User: The target is an ATP-binding protein, or possibly one domain of it.

Target sequence: MTKVLYGQEHLASFDTTRAVQLRLLDGPLDLAWKHSSMTSDFIAEMIALRFRPSKRRYNQVRHDISYLTNELIENAIKFRASGEIAIEAVAEGDNFKMRVSNFVDRETAIKFQQLLSNITQGDPSDLLIQQIEASAATIGSGSGLGLLTLMSDYQADLAWLFEEDSPRNRAKLETYAAMPISPS

Starting minibinder: RKLRAVMFEYKNGKLLWAFEVTYNVDDDDDDDDDDDELVAEAFDAFRALFRKLKASVDDDVTVVLVISEED

The two are predicted to dock like this:
Amino acid sequence: MTKVLYGQEHLASFDTTRAVQLRLLDGPLDLAWKHSSMTSDFIAEMIALRFRPSKRRYNQVRHDISYLTNELIENAIKFRASGEIAIEAVAEGDNFKMRVSNFVDRETAIKFQQLLSNITQGDPSDLLIQQIEASAATIGSGSGLGLLTLMSDYQADLAWLFEEDSPRNRAKLETYAAMPISPS
Amino acid sequence: RKLRAVMFEYKNGKLLWAFEVTYNVDDDDDDDDDDDELVAEAFDAFRALFRKLKASVDDDVTVVLVISEED
């Protein structure tokens, strides 16, 4: 099995025993992409519940997590091949951590890897400005902007692991994210 | 304690998708009152998600929610 990693390598080690675990199983019909925001809001809510003694912290955690999760979940739904989408999310200390697993067909995987090579090399803030001006990326012009915004403005550490699934002519994509959350 | 919720969407007798959530309420405190309140709020969040989803689909779509608690 060939594995290719992009981004922050240390993120690919992830313990989710206390996580919110969510699985999306689709049938032959196209799932409504309109569910991504409801899913992200729900995950943010479930994580934030543990901070509810402080209403200010509850609202801040919910807001910060909702944006990050929505971006990653939208990508997973938008570019998926047939198969399960698995989402695991947890707050550990002052960090939110998330893993999204989905399958992508081989053509999509190649295009996304090209995007990832571009956005993981260099300063995210500079790349964000260049991407806005260029409108160049085929598969992920919107995805590239969102990902660069997460790394630049939200201080998110991101990683992507591709594992080839040759029998089905697809790859399994695991997307990892870590973002600081306010402790107060 | 572990909460599990499963939601299903059907149209014309076919499963469109299934949505399964597991939420671990395990806490080192062992204070049952804190766990009970967190569990109740988690159930409310599951029901709120169900209501939003049901409101977002056509009338010919059936949405089912099943909630359970596991050890």
């Amino acid at each position: 099995m060939t594995k290719v990693l992009y981004g922050q390598e240390h993120l690919a080690s992830f313990d989710t025993t206390r996580a919110v675990q969510l699985r999306l199983l689709d049938g032959p019909l196209d799932l409504a992409w309109k569910h991504s925001s409801m899913t992200s809001d729900f995950i943010a809510e479930m994580i934030a519940l543990r901070f509810r003694p402080s209403k200010r912290r509850y609202n801040q955690v919910r807001h910060d997590i909702s944006y990050l999760t929505n971006e990653l979940i939208e990508n997973a739904i938008k570019f998926r091949a047939s198969g399960e989408i698995a989402i695991e999310a947890v707050a550990e200390g002052d960090n939110f951590k998330m893993r999204v697993s989905n399958f992508v067909d081989r053509e999509t995987a190649i295009k996304f890897q090209q995007l990832l090579s571009n956005i993981t090399q260099g300063d995210p803030s500079d790349l964000l400005i260049q991407q806005i001006e260029a409108s160049a990326a085929t598969i992920g012009s919107g995805s590239g902007l969102g990902l660069l915004t997460l790394m630049s403005d939200y201080q998110a550490d991101l990683a992507w692991l591709f594992e080839e699934d040759s029998p089905r002519n697809r790859a399994k994509l695991e997307t990892y994210a870590a973002m600081p959350i306010s402790p107060s | 304690r572990k909460l599990r919720a499963v939601m299903f969407e059907y149209k014309n007798g076919k499963l469109l998708w299934a949505f399964e959530v597991t939420y671990n309420v395990d806490d080192d405190d062992d204070d049952d009152d804190d766990d009970d309140e967190l569990v109740a709020e988690a159930f409310d969040a599951f029901r709120a998600l169900f209501r939003k989803l049901k409101a977002s689909v056509d009338d010919d779509v059936t949405v089912v929610l099943v909630i359970s608690e596991e050890d």

Model: None of the binders here has been made or tested; their structures and binding outcomes are all predictions.

User: Is F46W likely to make the binder stickier toward the target?

Model: No, it is predicted to be less sticky. Phe46, in the binder's helix, rests against target Phe42 and Met46. Tryptophan keeps Phe42 but loses Met46, suggesting that the larger ring fits this hydrophobic patch less well. Elsewhere, binder Glu9 gains a hydrogen bond to target His35, and binder Asn24 leaves target Arg18. The starting design remains the incumbent, the best so far.

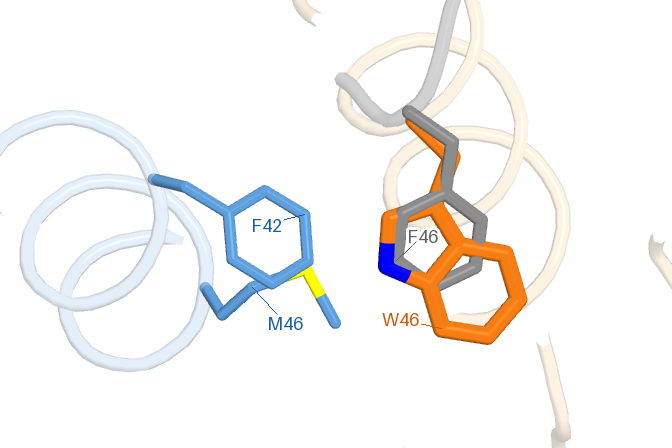
F46W beside target Phe42 and Met46, with the old side chain gray, the new one orange and target residues blue. Only one of the repeated predictions is pictured each time, with dashes for its possible hydrogen bonds; a bond that most other predictions lack is treated as absent in the text.

User: Could you say whether E41L is a favourable change for binding?

Model: Yes, it is predicted to be favourable. Glu41, on the binder's helix, lies against target Leu49 and Arg52, forming a salt bridge with the arginine. Leucine gives up the bridge but touches both residues. A nonpolar side chain probably suits Leu49 and the hydrocarbon stem of Arg52 better than a charged one. This mutant becomes the incumbent.

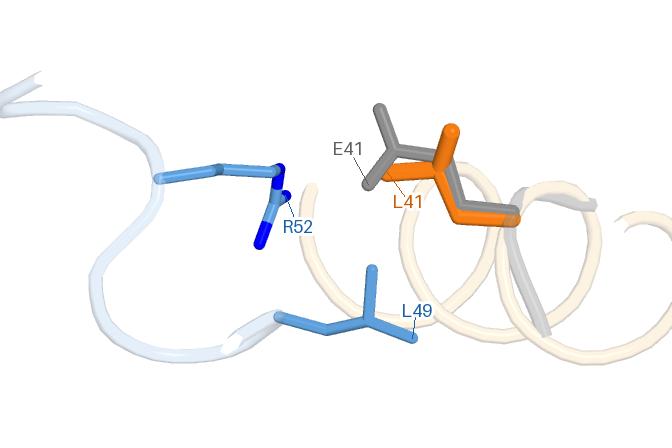
E41L with target Leu49 and Arg52.

User: True or false: F19Y would boost the binder's affinity.

Model: False; predicted affinity stays level. Phe19, in the binder's second strand, contacts target Leu22 and Leu24. Tyrosine keeps both and adds contact and a hydrogen bond with target Thr39. That bond may only repay the cost of taking the hydroxyl out of water. The swap is not kept.

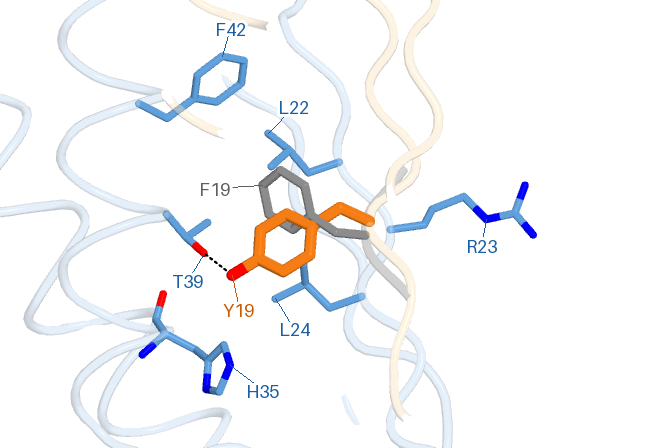
F19Y among target Leu22, Leu24, Thr39 and Phe42.

User: Is L38Y+L53I likely to make the binder stickier?

Model: No, binding is expected to be about unchanged. In the binder's helix, Tyr38 retains leucine's contacts with target Leu49 and Arg50 and adds a hydrogen bond to the backbone of target Met46. Binder Ile53 keeps target His35 but loses Met38. New packing appears at target Trp33 and Phe42, while binder Tyr23 and Asn24 lose hydrogen bonds to target Met46 and Arg50. Gains and losses may cancel, and the incumbent stays.

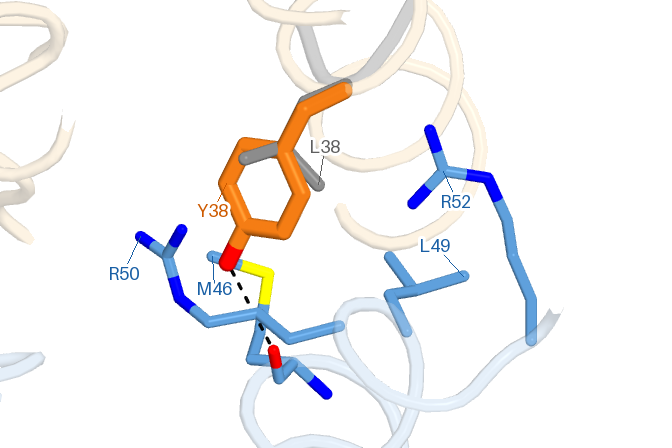
L38Y near target Met46, Leu49, Arg50 and Arg52.

User: Would T22V be a favourable change?

Model: It is predicted to be neutral, neither favourable nor harmful. Binder Thr22 pairs with target Gln21 through a backbone hydrogen bond between strands. Valine, also branched and comfortable in a strand, preserves this bond, which needs no side-chain hydroxyl. The incumbent keeps threonine.

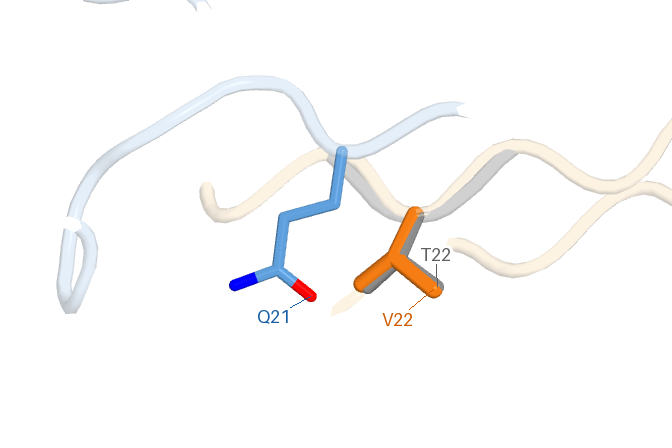
T22V opposite target Gln21.

User: True or false: K52S would raise affinity for the target.

Model: False; computed affinity holds about level. Lys52, on the binder's helix, only grazes target Met38, whereas serine settles against it. The binder also gains contacts with target Gly27 and Trp33, but its Asn24 loses a backbone hydrogen bond to target Arg50. These shifts seem to bring no net benefit, and the swap is dropped.

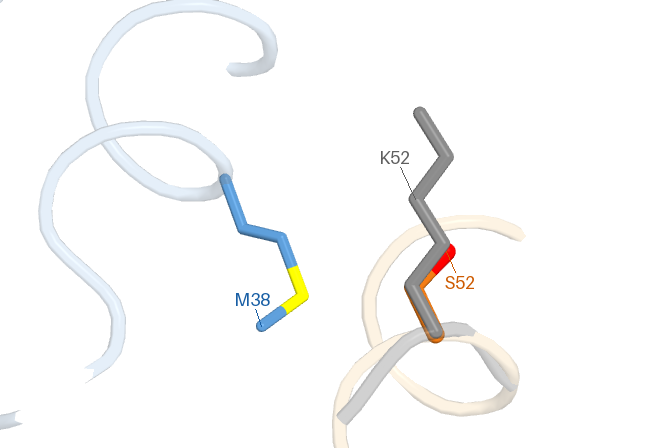
K52S next to target Met38.

User: Is L16I+Y23F likely to give a stickier binder?

Model: No, the prediction is a less sticky one. Both swaps lie in the binder's second strand, where residue 16 merely brushes the target loop around Gly27 either way. Binder Tyr23 touches target Val20 and Met46 and hydrogen-bonds to the latter's backbone. Phenylalanine loses that bond and Val20, and binder Phe46 also parts from target Met46. Position 23 looks the likelier cause, though this mutant cannot separate the swaps. Neither is kept.

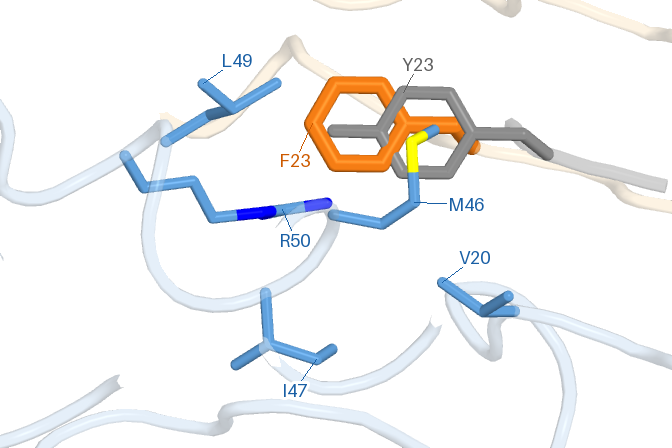
Y23F with target Val20, Met46, Leu49 and Arg50.

User: Could you say whether A45F is favourable for binding?

Model: No, it is predicted to be strongly unfavourable. Ala45, on the binder's helix, sits just within reach of target Phe42, Glu45 and Met46. With phenylalanine, the binder cannot be placed reliably on the target, so there are no new contacts to interpret. The ring may be too bulky for the space between the helices. The incumbent stands.

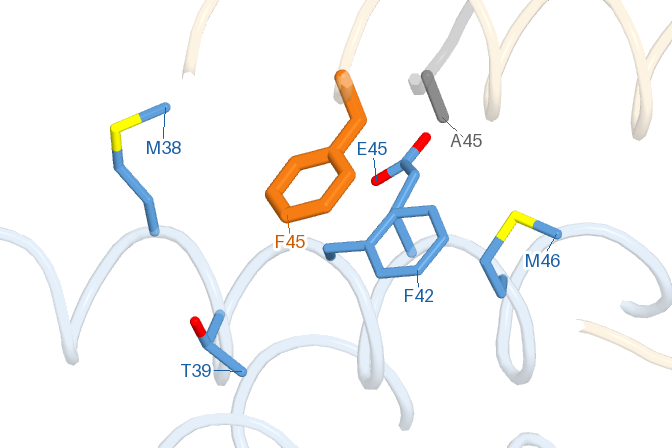
A45F with target Phe42, Glu45 and Met46.

User: True or false: Y23L would boost affinity.

Model: False; predicted affinity goes down. Leucine at this binder strand position still touches target Met46, but lacks tyrosine's hydrogen bond to that backbone and its contact with target Val20. Binder Phe46 and Asn24 lose their links to target Met46 and Arg50, despite a new salt bridge from binder Asp26 to target Arg18. As with the Y23F mutant, tyrosine's reach and hydroxyl appear to matter, and it stays.

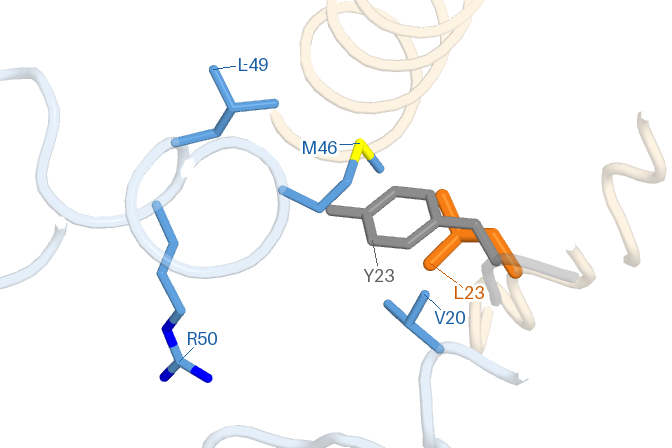
Y23L alongside target Val20, Met46, Leu49 and Arg50.

User: Is L41I likely to make the binder stickier?

Model: No, it is modelled as less sticky. Binder Leu41 spans target Leu49 and Arg52, while isoleucine reaches only Leu49. Binder Tyr23 and Asn24 also lose hydrogen bonds, and binder Phe46 loses target Met46. Isoleucine is similarly hydrophobic but branches closer to the backbone, so shape probably counts at this helix position. Leucine is retained.

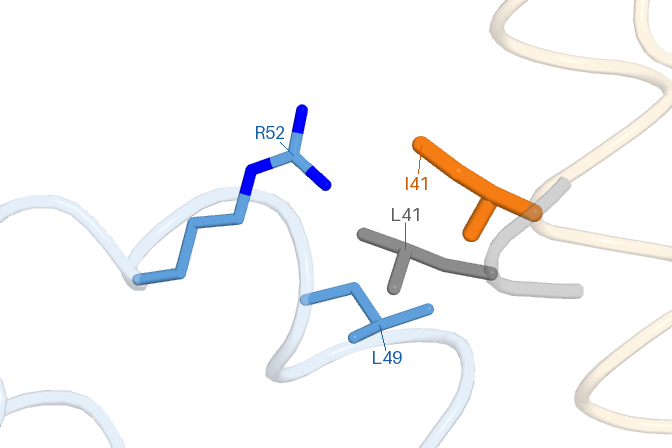
L41I beside target Leu49 and Arg52.

User: Is L49H a favourable change for binding the target?

Model: Yes, the prediction is favourable. Leu49 of the binder's helix lies against target Met38 and Phe42, and histidine does the same, while binder Phe19 gains contact with target Phe42. A flat ring may suit methionine and aromatic neighbours, but such similar contacts do not clearly explain the gain. The incumbent now carries E41L+L49H.

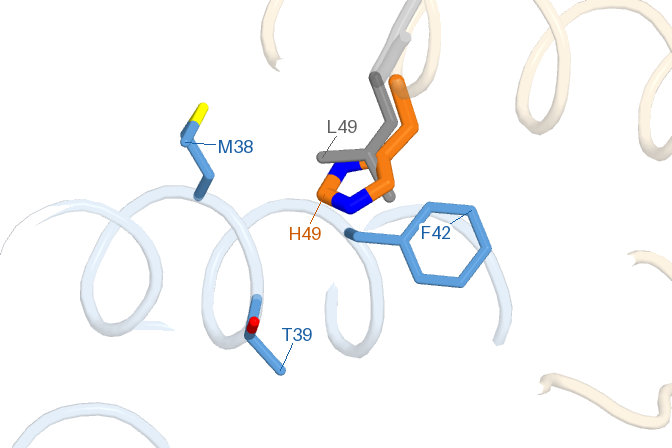
L49H with target Met38, Thr39 and Phe42.

User: True or false: E20N+Y23P would increase affinity.

Model: False; predicted affinity falls sharply. Binder Glu20 makes a backbone hydrogen bond and a salt bridge with target Arg23, whereas Asn20 pairs with target Gln21 instead. The strand has slipped along its partner: binder Ala18 moves from target Leu25 to Arg23, and binder Leu16 takes over Leu25. Binder Pro23 scarcely reaches target Met46, losing tyrosine's hydrogen bond and packing. Proline lacks a backbone NH and tends to disrupt strands, though either swap could contribute. Both are discarded.

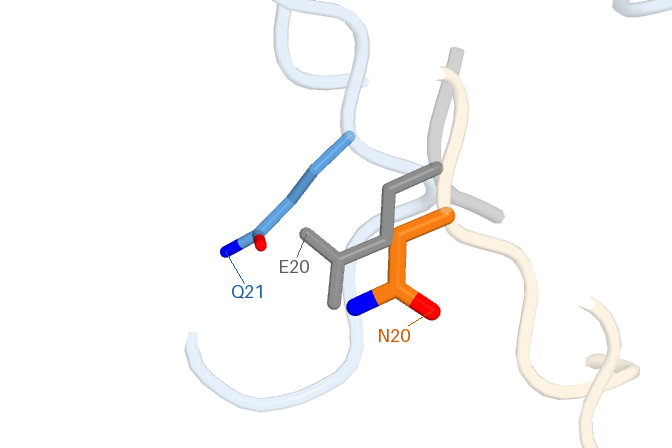
E20N near target Gln21, with the old binder laid onto the new pose.

User: Is A18Q+S56F likely to make the binder stickier?

Model: No, predicted binding is about the same. In the binder's strand, Gln18 repeats alanine's backbone bond and packing with target Leu25. In its helix, Phe56 leans on target Lys34 and Met38, which serine only skims. The added contact may be too exposed to count for much. The incumbent is unchanged.

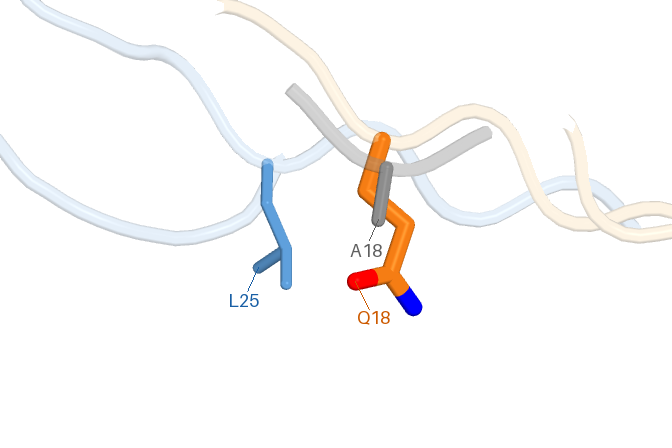
A18Q opposite target Leu25.

User: Could you say whether F19Y is favourable on the present incumbent?

Model: No, here it is predicted to be unfavourable. Binder Phe19 now touches target Phe42 as well as Leu22 and Leu24. Tyrosine again hydrogen-bonds to target Thr39 and keeps the leucines, but forfeits Phe42. The earlier incumbent had no such contact to lose, which may explain why the same swap is neutral there. Phenylalanine stays.

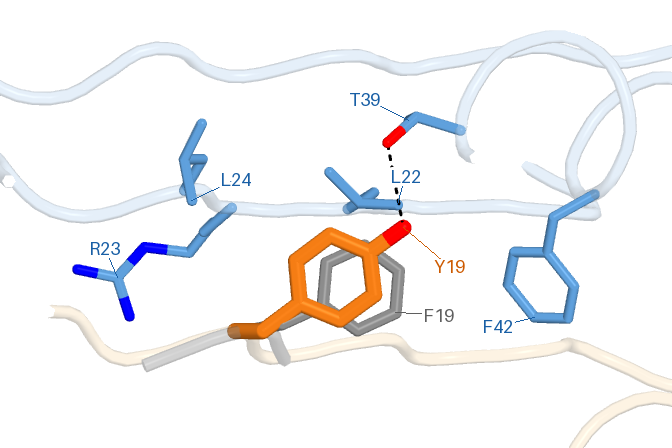
F19Y among target Leu22, Leu24, Thr39 and Phe42.

User: True or false: A45V+S56D would boost affinity.

Model: True, computed affinity goes up. Where binder Ala45 hardly meets the target helix, valine nestles against its Glu45, Met46 and Leu49, plausibly filling a gap too small for phenylalanine. Binder Asp56 replaces serine's glancing contacts with packing on target Met38 and a backbone hydrogen bond to target Lys34.

Binder Trp17 gains target Trp33, binder Phe19 trades target Leu22 and Phe42 for Trp33 and His35, and binder Tyr23 loses its hydrogen bond to target Met46. Neither swap can be credited alone, and both join the incumbent.

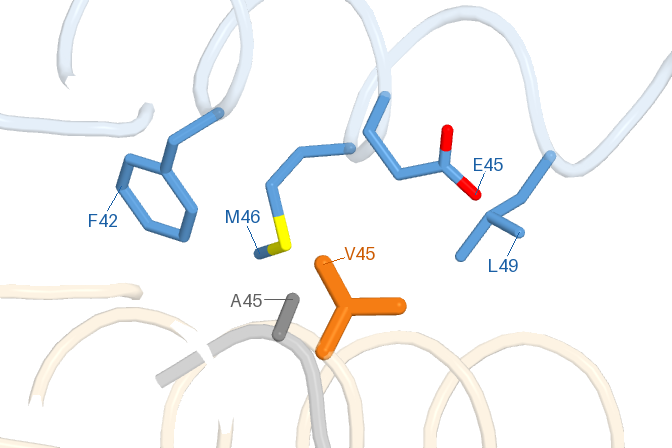
A45V with target Phe42, Glu45, Met46 and Leu49.

User: Is V21A likely to make the binder stickier?

Model: No, it is expected to be less sticky. Val21, in the binder's second strand, bridges Leu22 of the target's strand and Phe42 of its helix. Alanine reaches only Leu22, probably leaving a hydrophobic space unfilled. Binder Trp17 also loses target Gly27. The incumbent keeps valine.

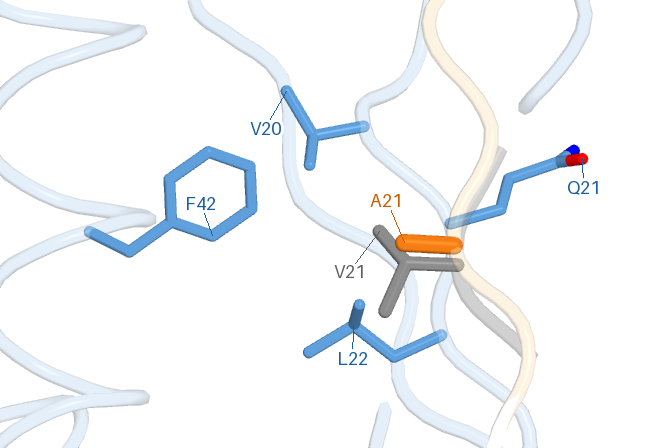
V21A near target Val20, Gln21, Leu22 and Phe42.

User: Would T22E+N24I be a favourable change?

Model: No, it is predicted to be very unfavourable. On the binder's strand, Glu22 keeps the backbone pairing with target Gln21 but loses threonine's additional hydrogen bond to it. Ile24 keeps asparagine's backbone bond to target Ala19 and adds contact with target Arg18. Binder Phe19 shifts from target His35 back to Leu22 and Phe42, while binder Trp17 and Leu38 lose target Gly27 and Arg50, respectively. These modest changes do not account for so large a drop. Neither swap is kept.

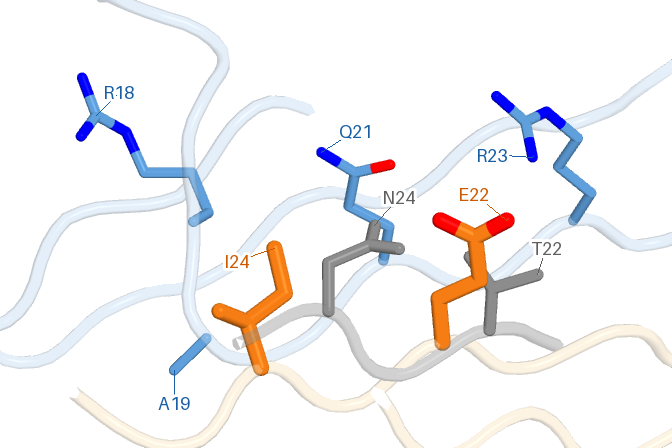
T22E+N24I with target Arg18, Ala19, Gln21 and Arg23.

User: Which design is best overall?

Model: The incumbent carrying E41L+A45V+L49H+S56D, which is predicted to bind far better than the starting design and has a confidently modelled interface.

Final sequence: RKLRAVMFEYKNGKLLWAFEVTYNVDDDDDDDDDDDELVALAFDVFRAHFRKLKADVDDDVTVVLVISEED

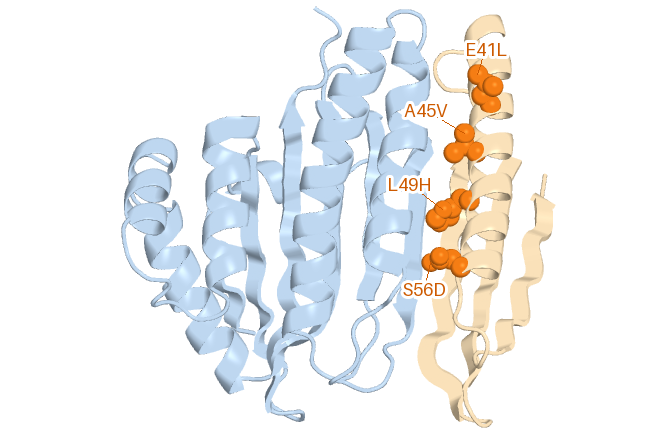
The whole final complex, with the target pale blue, the binder pale orange and side chains that differ from the start as orange spheres.

User: What does this target want from a binder?

Model: The predictions favour a strand paired with the target's strand, beside a helix lying on the target's helix. Binder positions 18, 20, 22 and 24 make backbone bonds to target Leu25, Arg23, Gln21 and Ala19, with Glu20 adding a salt bridge. Binder Trp17, Phe19, Val21 and Tyr23 supply the packing. Valine is preferred to alanine at 21, and tyrosine to leucine at 23, although the best design does without that tyrosine's hydrogen bond.

On the binder's helix, they favour leucine at 41 against target Leu49 and Arg52, phenylalanine at 46 against target Phe42, and histidine at 49 against target Met38 and Phe42. A compact valine at 45 and aspartate at 56 are favoured as a pair.

They argue against oversized rings, namely phenylalanine at binder position 45 and tryptophan at 46, and against isoleucine or glutamate at 41. Tyrosine at 19 is neutral at best. The combinations most disfavoured are T22E+N24I and E20N+Y23P, the latter pulling the paired strand out of register.